# A helical minibinder against a Thermoplasma SCP2 domain protein

The starting design is a 75-residue minibinder that lays two helices across a mostly helical surface of its target, an SCP2 domain-containing protein from Thermoplasma.

Starting design: SLEEEEKRLKKEYKRLINLMFKTAKRIEYYEKRGDSARDKRIIRRLKRIFKDLFKEQMRVFEELLEVEKKIAEQQ

Target: MILYFTMGSKELINEMVSKVNEKDLSGIANAEKIVSIALSDAKPFTIIIKNGKIQLTDETPEKADATVKCSDQTLSDIITGKLNAFSAFMSGKVTVSGDLFFVQKIISVIGKTR

Structure prediction before any mutation:
Amino acid sequence: MILYFTMGSKELINEMVSKVNEKDLSGIANAEKIVSIALSDAKPFTIIIKNGKIQLTDETPEKADATVKCSDQTLSDIITGKLNAFSAFMSGKVTVSGDLFFVQKIISVIGKTR
Amino acid sequence: SLEEEEKRLKKEYKRLINLMFKTAKRIEYYEKRGDSARDKRIIRRLKRIFKDLFKEQMRVFEELLEVEKKIAEQQ
């Protein structure tokens, strides 16, 4: 538990992704999507959904299907369940451009690991 | 057809998201105005409306997931 308070959002997402059951992955498994994560106070990263896998990379994509913008703490709080993703989205703590429905799918999948 | 249902659900998804943003903006407006008893009653009503919209948005999201799954199963 205390370890999660010292991890950034990228490391937390990697941890949660490693716990995803294959049955819960079916909603995104056949997708080929790139989601750019732009953090106001940390290095950006990219979520790549391809070949039935969710992978994270530091490489900047040429194009992204969606871009999520927020602080590192806001994203960490969403991933750990401390902050409701939709509430953050509606209050402007998180902004999303592009494929919002797909972003909501990813959040739903991660939520099942909790 | 499944494709027609998907189109309808995507349209409803967008409509609900827009309504939720409008409701959230109205809540923010009244929260910044002050704390009169009337403003507090308006905020409570708007928060109830937002909660109902969120429930419906989640229902539409789940329906859309199911329809997309069925379309994928068709190949």
């Amino acid at each position: 538990m205390i370890l999660y308070f010292t991890m950034g959002s990228k490391e937390l997402i990697n941890e949660m992704v490693s716990k995803v059951n294959e049955k819960d992955l079916s909603g995104i498994a056949n997708a080929e999507k790139i989601v750019s994560i732009a953090l106001s106070d940390a290095k950006p990263f990219t979520i790549i959904i391809k070949n039935g896998k969710i992978q994270l990379t530091d490489e900047t994509p040429e194009k992204a299907d969606a871009t999520v913008k927020c602080s590192d703490q806001t994203l960490s709080d969403i991933i750990t369940g401390k902050l409701n993703a939709f509430s953050a989205f509606m209050s402007g703590k998180v902004t999303v451009s592009g494929d919002l429905f797909f972003v909501q799918k990813i959040i739903s999948v991660i939520g099942k690991t909790r | 057809s499944l494709e027609e249902e998907e189109k309808r659900l995507k349209k409803e998804y967008k409509r609900l998201i827009n309504l939720m943003f409008k409701t959230a903006k109205r809540i923010e407006y009244y929260e910044k105005r002050g704390d009169s008893a009337r403003d507090k009653r308006i905020i409570r009503r708007l928060k109830r409306i937002f909660k109902d919209l969120f429930k419906e948005q989640m229902r539409v999201f789940e329906e859309l997931l199911e329809v997309e799954k069925k379309i994928a199963e068709q190949q």

At one end of the site, binder Met20, Phe21, Phe50 and Phe54 gather around a hydrophobic patch formed by target Phe86, Phe89 and Met90. At the other, binder Tyr13, Phe61, Leu64, Leu65 and Glu68 surround target Phe101, with polar links to target Gln104 and Lys105 nearby.

All structures and outcomes are computed rather than measured, with each change judged from a model's assessment of the predicted interface.

## Helix 2 and the rim of the site

What follows from p.Glu28His + p.Phe54Ala, when binder Glu28 on helix 1 has no consistent partner and Phe54 on helix 2 rests on target Phe86?

The result is a predicted gain, and this candidate becomes the current lead, the design on which further changes are made. Ala54 still touches target Phe86, binder Met58 now joins it, and His28 finds no lasting contact. Removing a bulky ring may let the target's ring settle against helix 2, though neither change is tested alone.

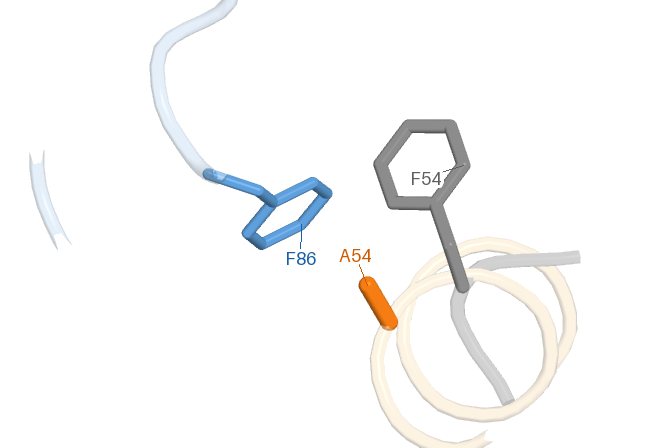
The site of p.Phe54Ala beside target Phe86, with the old side chain gray, the new one orange and target residues blue. In every panel, a dashed line is a polar contact in that particular model; the description keeps to bonds found in a majority of the models.

Binder Lys47 lies against target Met90, while Gln57 touches target Phe86 and hydrogen-bonds to target Gln104. How does p.Lys47Phe + p.Gln57Tyr fare?

It is expected to be a much weaker binder than the current lead. Tyr57 keeps both partners and the hydrogen bond, but Phe47 has no regular contact. Losing the lysine's reach to target Met90 may matter, or tyrosine may be too bulky for its place.

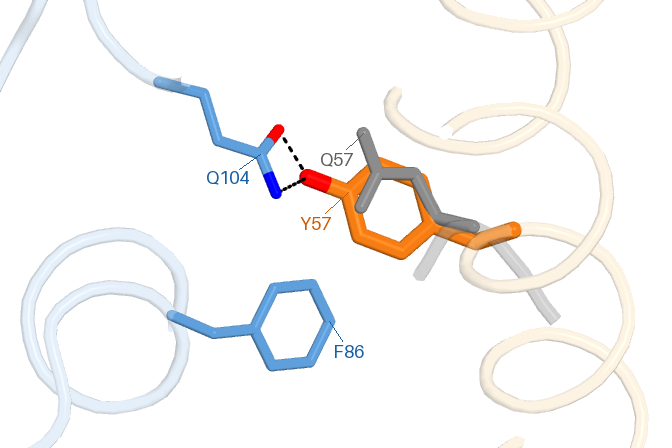
A close view of p.Gln57Tyr with target Phe86 and Gln104.

What happens with p.Lys47His + p.Leu65Lys, which replaces the binder residues touching target Met90 and Lys105, respectively?

A large predicted loss follows. The candidate cannot be placed reliably on the target, so its new contacts are unknown. A lysine next to target Lys105 would bring like charges together, a plausible cost, but the change at binder position 47 could also contribute.

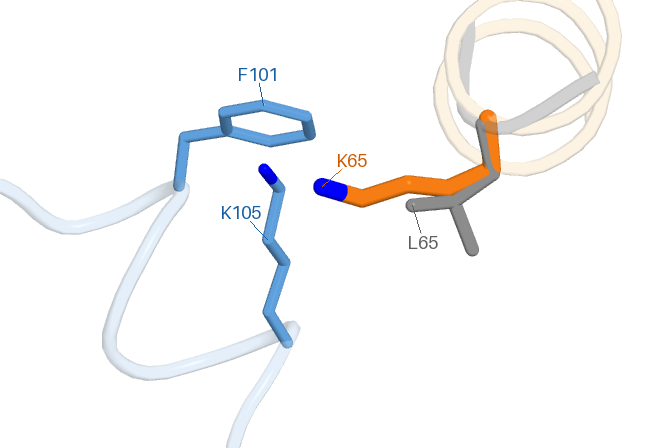
The p.Leu65Lys change near target Phe101 and Lys105, with the candidate overlaid on the earlier design's pose.

Binder Gln57 links target Phe86 and Gln104, and Glu68 touches target Phe101 while forming a salt bridge with target Lys105. What does p.Gln57Thr + p.Glu68Ala do?

Predicted binding falls steeply, and no dependable arrangement of the complex emerges. Alanine cannot form a salt bridge, and threonine is probably too short to reach target Gln104. Together the changes may remove polar links that hold the helix in register.

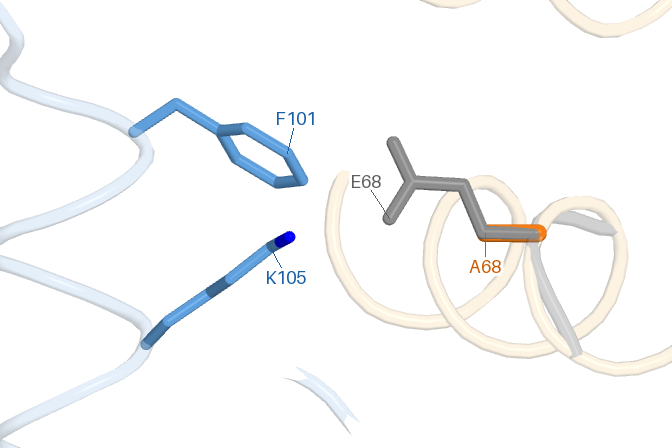
Target Phe101 and Lys105 beside p.Glu68Ala, with the candidate superimposed on the earlier design's pose.

## The faces of both helices

On helix 1, binder Met20 meets target Phe86 and Phe89; on helix 2, Lys47 meets target Met90. Where does p.Met20Trp + p.Lys47Phe leave the design?

It falls far below the current lead in predicted binding. Trp20 touches target Phe86 and Met90, and Phe47 again has no settled partner. Binder Tyr13 loses its hydrogen bond to the target Phe101 backbone, Ile27 leaves target Met90, and Phe50 leaves target Phe86. Such scattered losses suggest a shift of the whole binder, perhaps to accommodate the large indole.

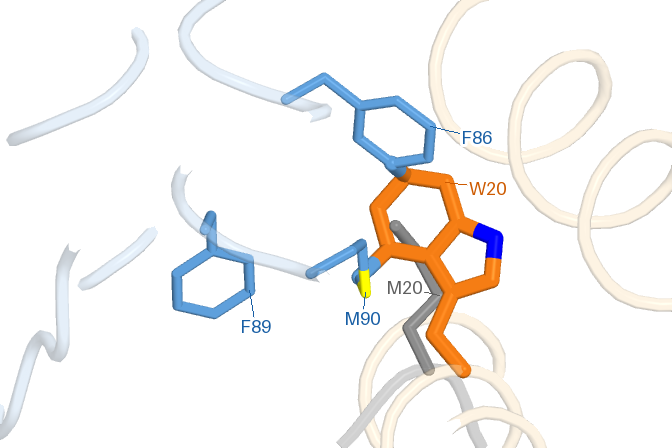
The p.Met20Trp change among target Phe86, Phe89 and Met90.

Binder Phe61 nestles among target Phe101, Gln104, Lys105 and Ser108, one turn from where Gln57 meets target Phe86 and Gln104. What is the effect of p.Gln57Phe + p.Phe61His?

This candidate is expected to bind far more weakly, and its position on the target is uncertain. Phenylalanine cannot supply the glutamine's hydrogen bond, while histidine offers a smaller, more polar ring at position 61. Either could be responsible.

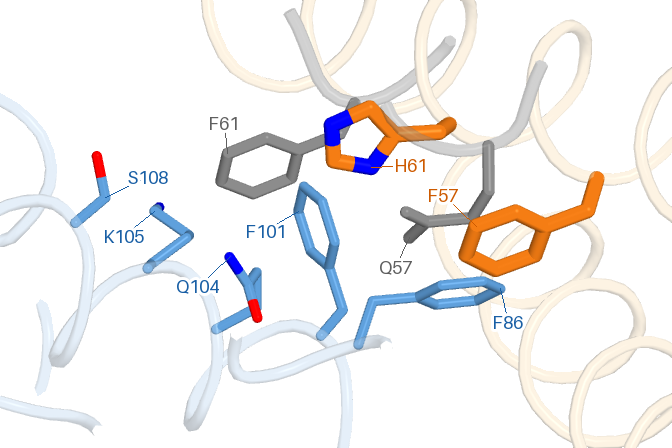
The p.Gln57Phe + p.Phe61His changes with target Phe86, Phe101, Gln104, Lys105 and Ser108.

Binder Tyr13 leans on target Phe101 and hydrogen-bonds both to its backbone and to target Gln104, while Ile17 touches target Leu100. How does p.Tyr13Leu + p.Ile17Tyr compare?

It brings a predicted loss. Leu13 still touches target Phe101 and Tyr17 still touches target Leu100, but the hydrogen bonds from position 13 are gone. Hydrophobic contact alone may be insufficient there, although extra bulk at position 17 is another possible cause.

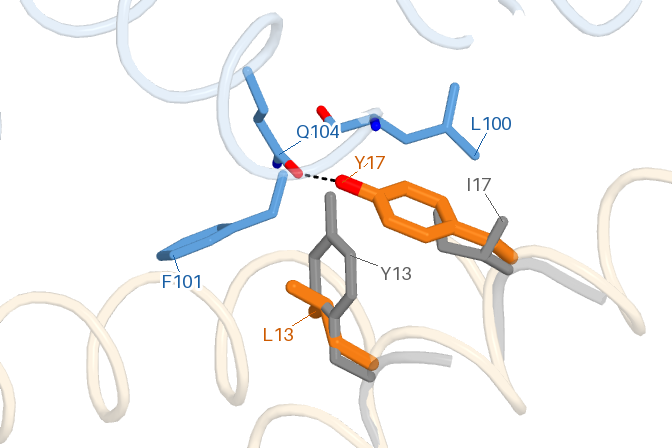
Target Leu100, Phe101 and Gln104 around p.Tyr13Leu + p.Ile17Tyr.

What comes of p.Ile17Asn + p.Phe61Asn, given that binder Ile17 contacts target Leu100 and Phe61 contacts target Phe101, Gln104, Lys105 and Ser108?

The predicted loss is large, with no trustworthy placement from which to read contacts. Small polar amides probably cover this surface poorly, and burying them carries a cost unless they find hydrogen-bond partners.

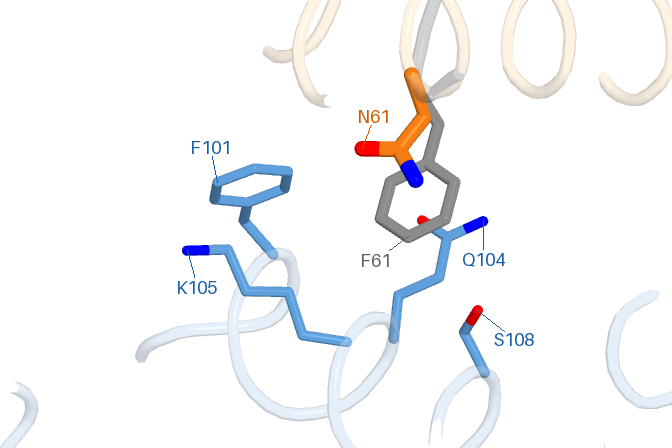
The p.Phe61Asn change, laid onto the earlier design's pose, with target Phe101, Gln104, Lys105 and Ser108.

Binder Leu64 and Glu68 both flank target Phe101, and the glutamate pairs with target Lys105. What does p.Leu64Asn + p.Glu68Gly bring?

A weaker binder is expected. Asn64 stays against target Phe101, but Gly68 has no persistent contact, so the salt bridge disappears. That may explain the result, along with a more polar residue at position 64 and glycine's tendency to loosen helices.

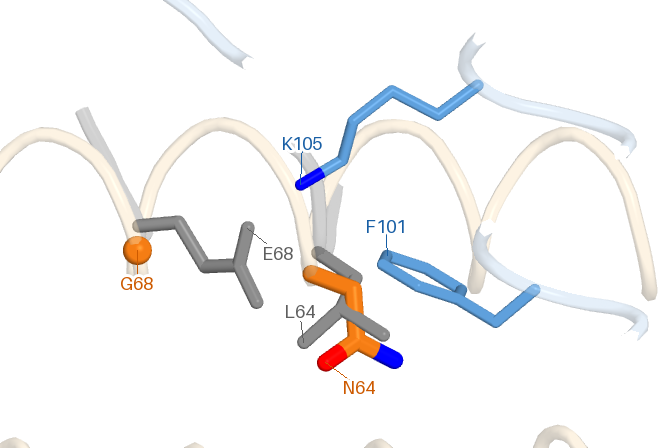
A close view of p.Leu64Asn + p.Glu68Gly with target Phe101 and Lys105.

## Around target Phe86, Phe89 and Met90

Binder Phe50 spans target Phe86, Phe89 and Met90, and Gln57 reaches target Phe86 and Gln104. How does the design respond to p.Phe50Val + p.Gln57Thr?

It suffers a large predicted loss. Val50 reaches only target Met90, and Thr57 keeps target Phe86 without bonding to Gln104. Binder Met20 picks up target Met90, but Ile27 loses it, and Tyr13 gives up its bond to the target Phe101 backbone. The shorter side chains seem unable to bridge the same surface.

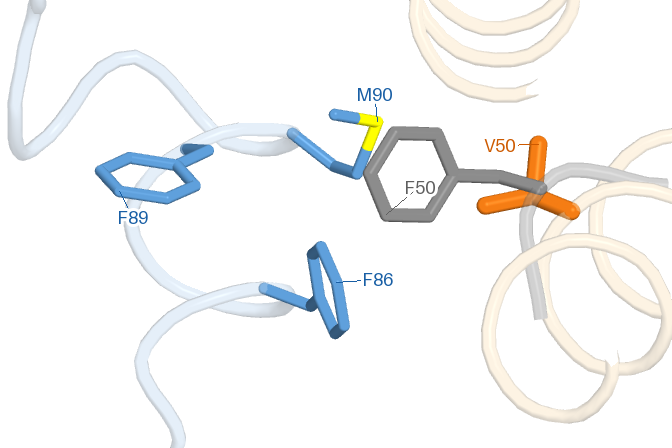
The p.Phe50Val change facing target Phe86, Phe89 and Met90.

Binder Ala24 only grazes target Phe89 and Met90, and Lys51 has no regular partner. What is the outcome of p.Ala24Val + p.Lys51Phe?

This candidate is expected to be a stronger binder and becomes the current lead, keeping His28 and Ala54 as well. Val24 sits against target Phe89 and Met90, and Phe51 against target Ser87 and Met90. Binder Phe21 also takes over from Ile17 at target Leu100. Fuller hydrophobic enclosure of target Met90 is a likely reason, with the credit belonging to the pair.

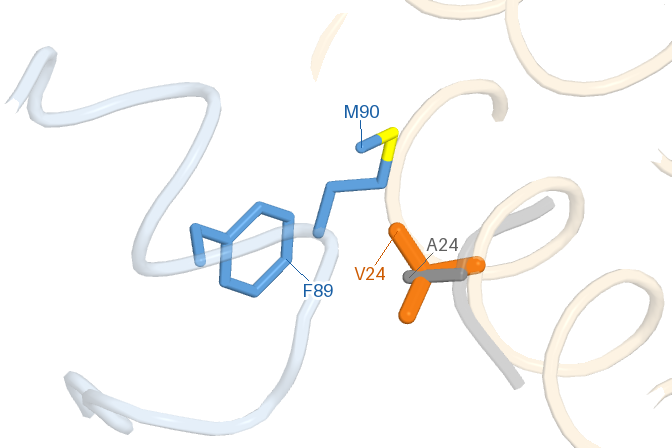
Target Phe89 and Met90 next to p.Ala24Val.

With binder Met20 now on target Phe86 and Val24 on target Phe89 and Met90, what does p.Met20Phe + p.Val24Glu do?

Binding is predicted to weaken sharply. Phe20 moves to target Phe89 and Met90, while Glu24 only brushes the latter. Binder Ile17 replaces Phe21 at target Leu100, Ala54 replaces Ile27 at target Met90, and Tyr13 loses its backbone hydrogen bond. A charge probably suits this nonpolar patch badly, and the rigid ring may displace its neighbors.

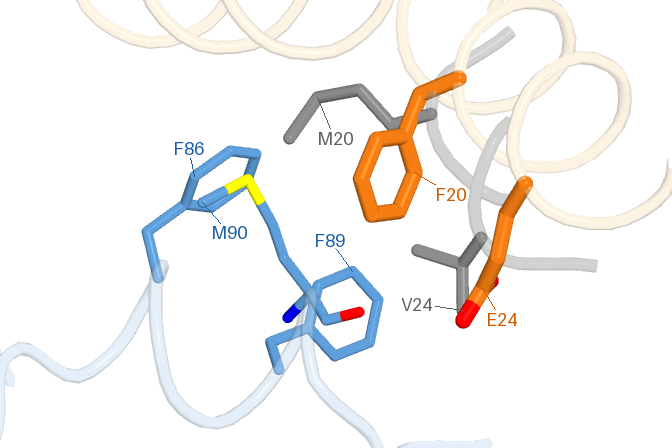
The p.Met20Phe + p.Val24Glu changes with target Phe86, Phe89 and Met90.

## Around target Leu100, Phe101 and Gln104

Binder Tyr13 hydrogen-bonds to target Gln104 and the Phe101 backbone, and both it and Leu64 touch target Phe101. How does p.Tyr13Trp + p.Leu64Val perform?

Predicted binding is about the same, so the current lead stays. Trp13 lacks the backbone bond but covers target Leu100 and Phe101 and still bonds to target Gln104. Val64 remains on target Phe101, which gains binder Lys10 as a neighbor and loses Glu68. These exchanges may roughly cancel.

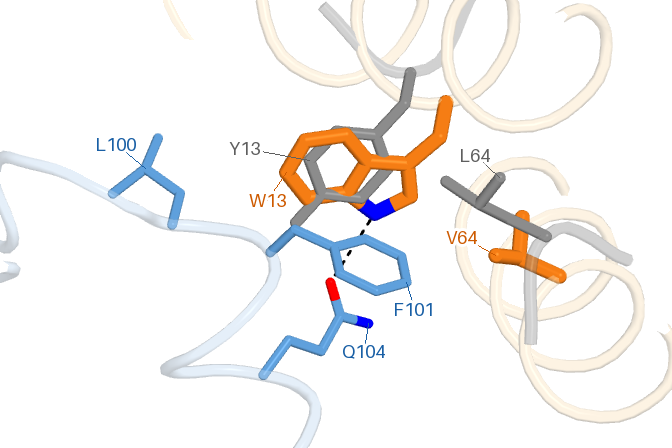
The p.Tyr13Trp + p.Leu64Val changes beside target Leu100, Phe101 and Gln104.

What about p.Tyr13Trp + p.Met58Leu, which replaces the same tyrosine at target Phe101 and Gln104 along with the methionine resting on target Phe86?

There is no clear predicted gain or loss, and neither change is kept. Trp13 makes the same contacts as in the previous candidate, Leu58 merely skims target Gln104, and binder Ile17 returns to target Leu100. The methionine's contact with target Phe86 appears dispensable in this setting.

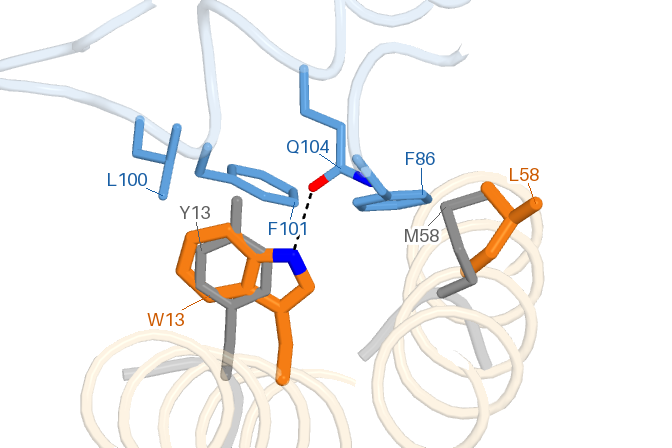
Target Phe86, Leu100, Phe101 and Gln104 with p.Tyr13Trp + p.Met58Leu.

Binder Phe21 reaches target Phe89 and Leu100, and Leu64 adjoins target Phe101. What results from p.Phe21Ile + p.Leu64Val?

The candidate is expected to bind about as well as the current lead, which it does not replace. Ile21 keeps target Phe89, Val64 keeps target Phe101, and binder Ile17 fills in at target Leu100, although Tyr13 loses its backbone bond. Smaller hydrophobic residues seem adequate at both positions.

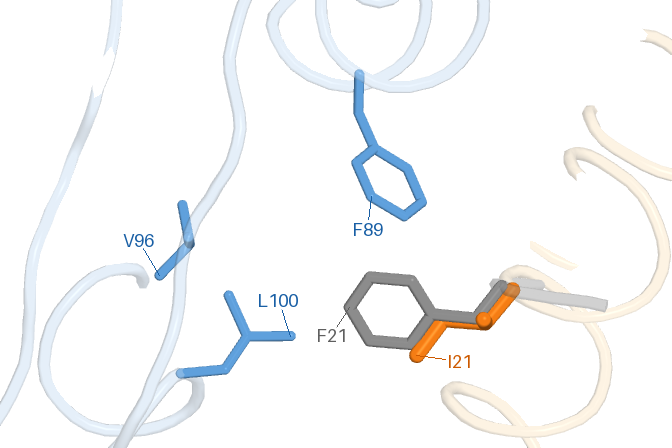
A close view of p.Phe21Ile with target Phe89, Val96 and Leu100.

How does p.Met20Val + p.Phe61Gln turn out, when binder Met20 touches target Phe86 and Phe61 lies among target Phe101, Gln104, Lys105 and Ser108?

It produces a large predicted loss, and the modelled complex is too uncertain to describe. Every candidate with a more polar residue at position 61 behaves this way, which suggests that the phenyl ring matters. Each carries a second change, however, and here valine may fall short of target Phe86.

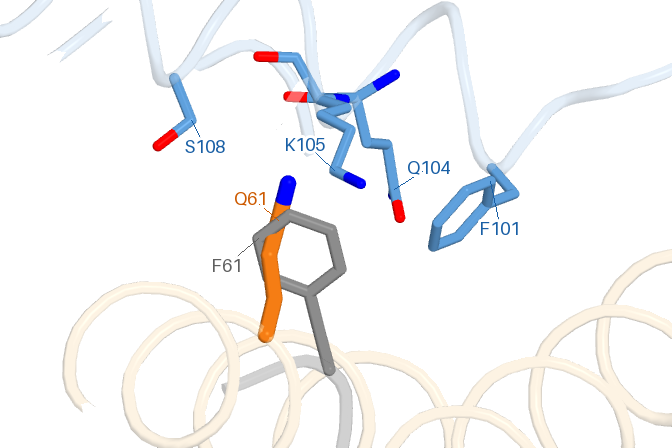
The p.Phe61Gln change near target Phe101, Gln104, Lys105 and Ser108, overlaid on the earlier design's pose.

Binder Ala72, near the tip of helix 2, has no sustained contact, whereas Tyr13 engages target Phe101 and Gln104. What does p.Tyr13Trp + p.Ala72Lys yield?

Predicted binding is essentially unchanged, and the current lead stands. Trp13 again covers target Leu100 and Phe101 and bonds to target Gln104, while Lys72 hydrogen-bonds to the backbone of target Ser26. A bond at the edge of the site probably competes with water and adds little.

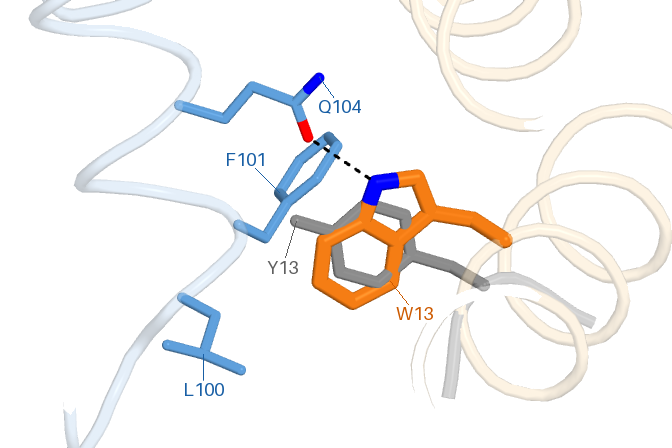
The p.Tyr13Trp change with target Leu100, Phe101 and Gln104.

## The whole interface

The best design overall carries p.Ala24Val + p.Glu28His + p.Lys51Phe + p.Phe54Ala. It is expected to be a much stronger binder than the starting design, and its interface is modelled with confidence. In this complex, binder His28 also hydrogen-bonds to the backbone of target Met90.

Final design: SLEEEEKRLKKEYKRLINLMFKTVKRIHYYEKRGDSARDKRIIRRLKRIFFDLAKEQMRVFEELLEVEKKIAEQQ

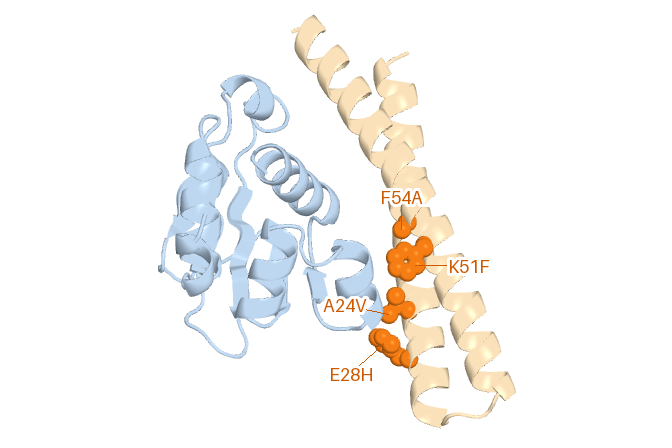
The whole final complex, with the target pale blue, the binder pale orange and the side chains that differ from the start as orange spheres.

Because the changes come in pairs, preferences at single positions remain inferences. Around target Phe86, Phe89 and Met90, the predictions favor closely fitted hydrophobic cover from the binder: flexible Met20, compact Val24, aromatic Phe50 and Phe51, and small Ala54, with the long Lys47 side chain alongside.

Around target Phe101, Gln104 and Lys105, they favor a phenyl ring at binder position 61, glutamine at 57 for its hydrogen bond and fit, and glutamate at 68 for the salt bridge. Position 13 suits an aromatic residue that can hydrogen-bond, either tyrosine or tryptophan, while positions 21, 58 and 64 tolerate the other hydrophobic residues tried.

The predictions weigh against aromatic rings at binder positions 20, 47 and 57, shortened side chains at 50, 57 and 68, and polar replacements at 61. They also disfavor a negative charge at position 24 against the hydrophobic patch, and a positive one at 65 beside target Lys105.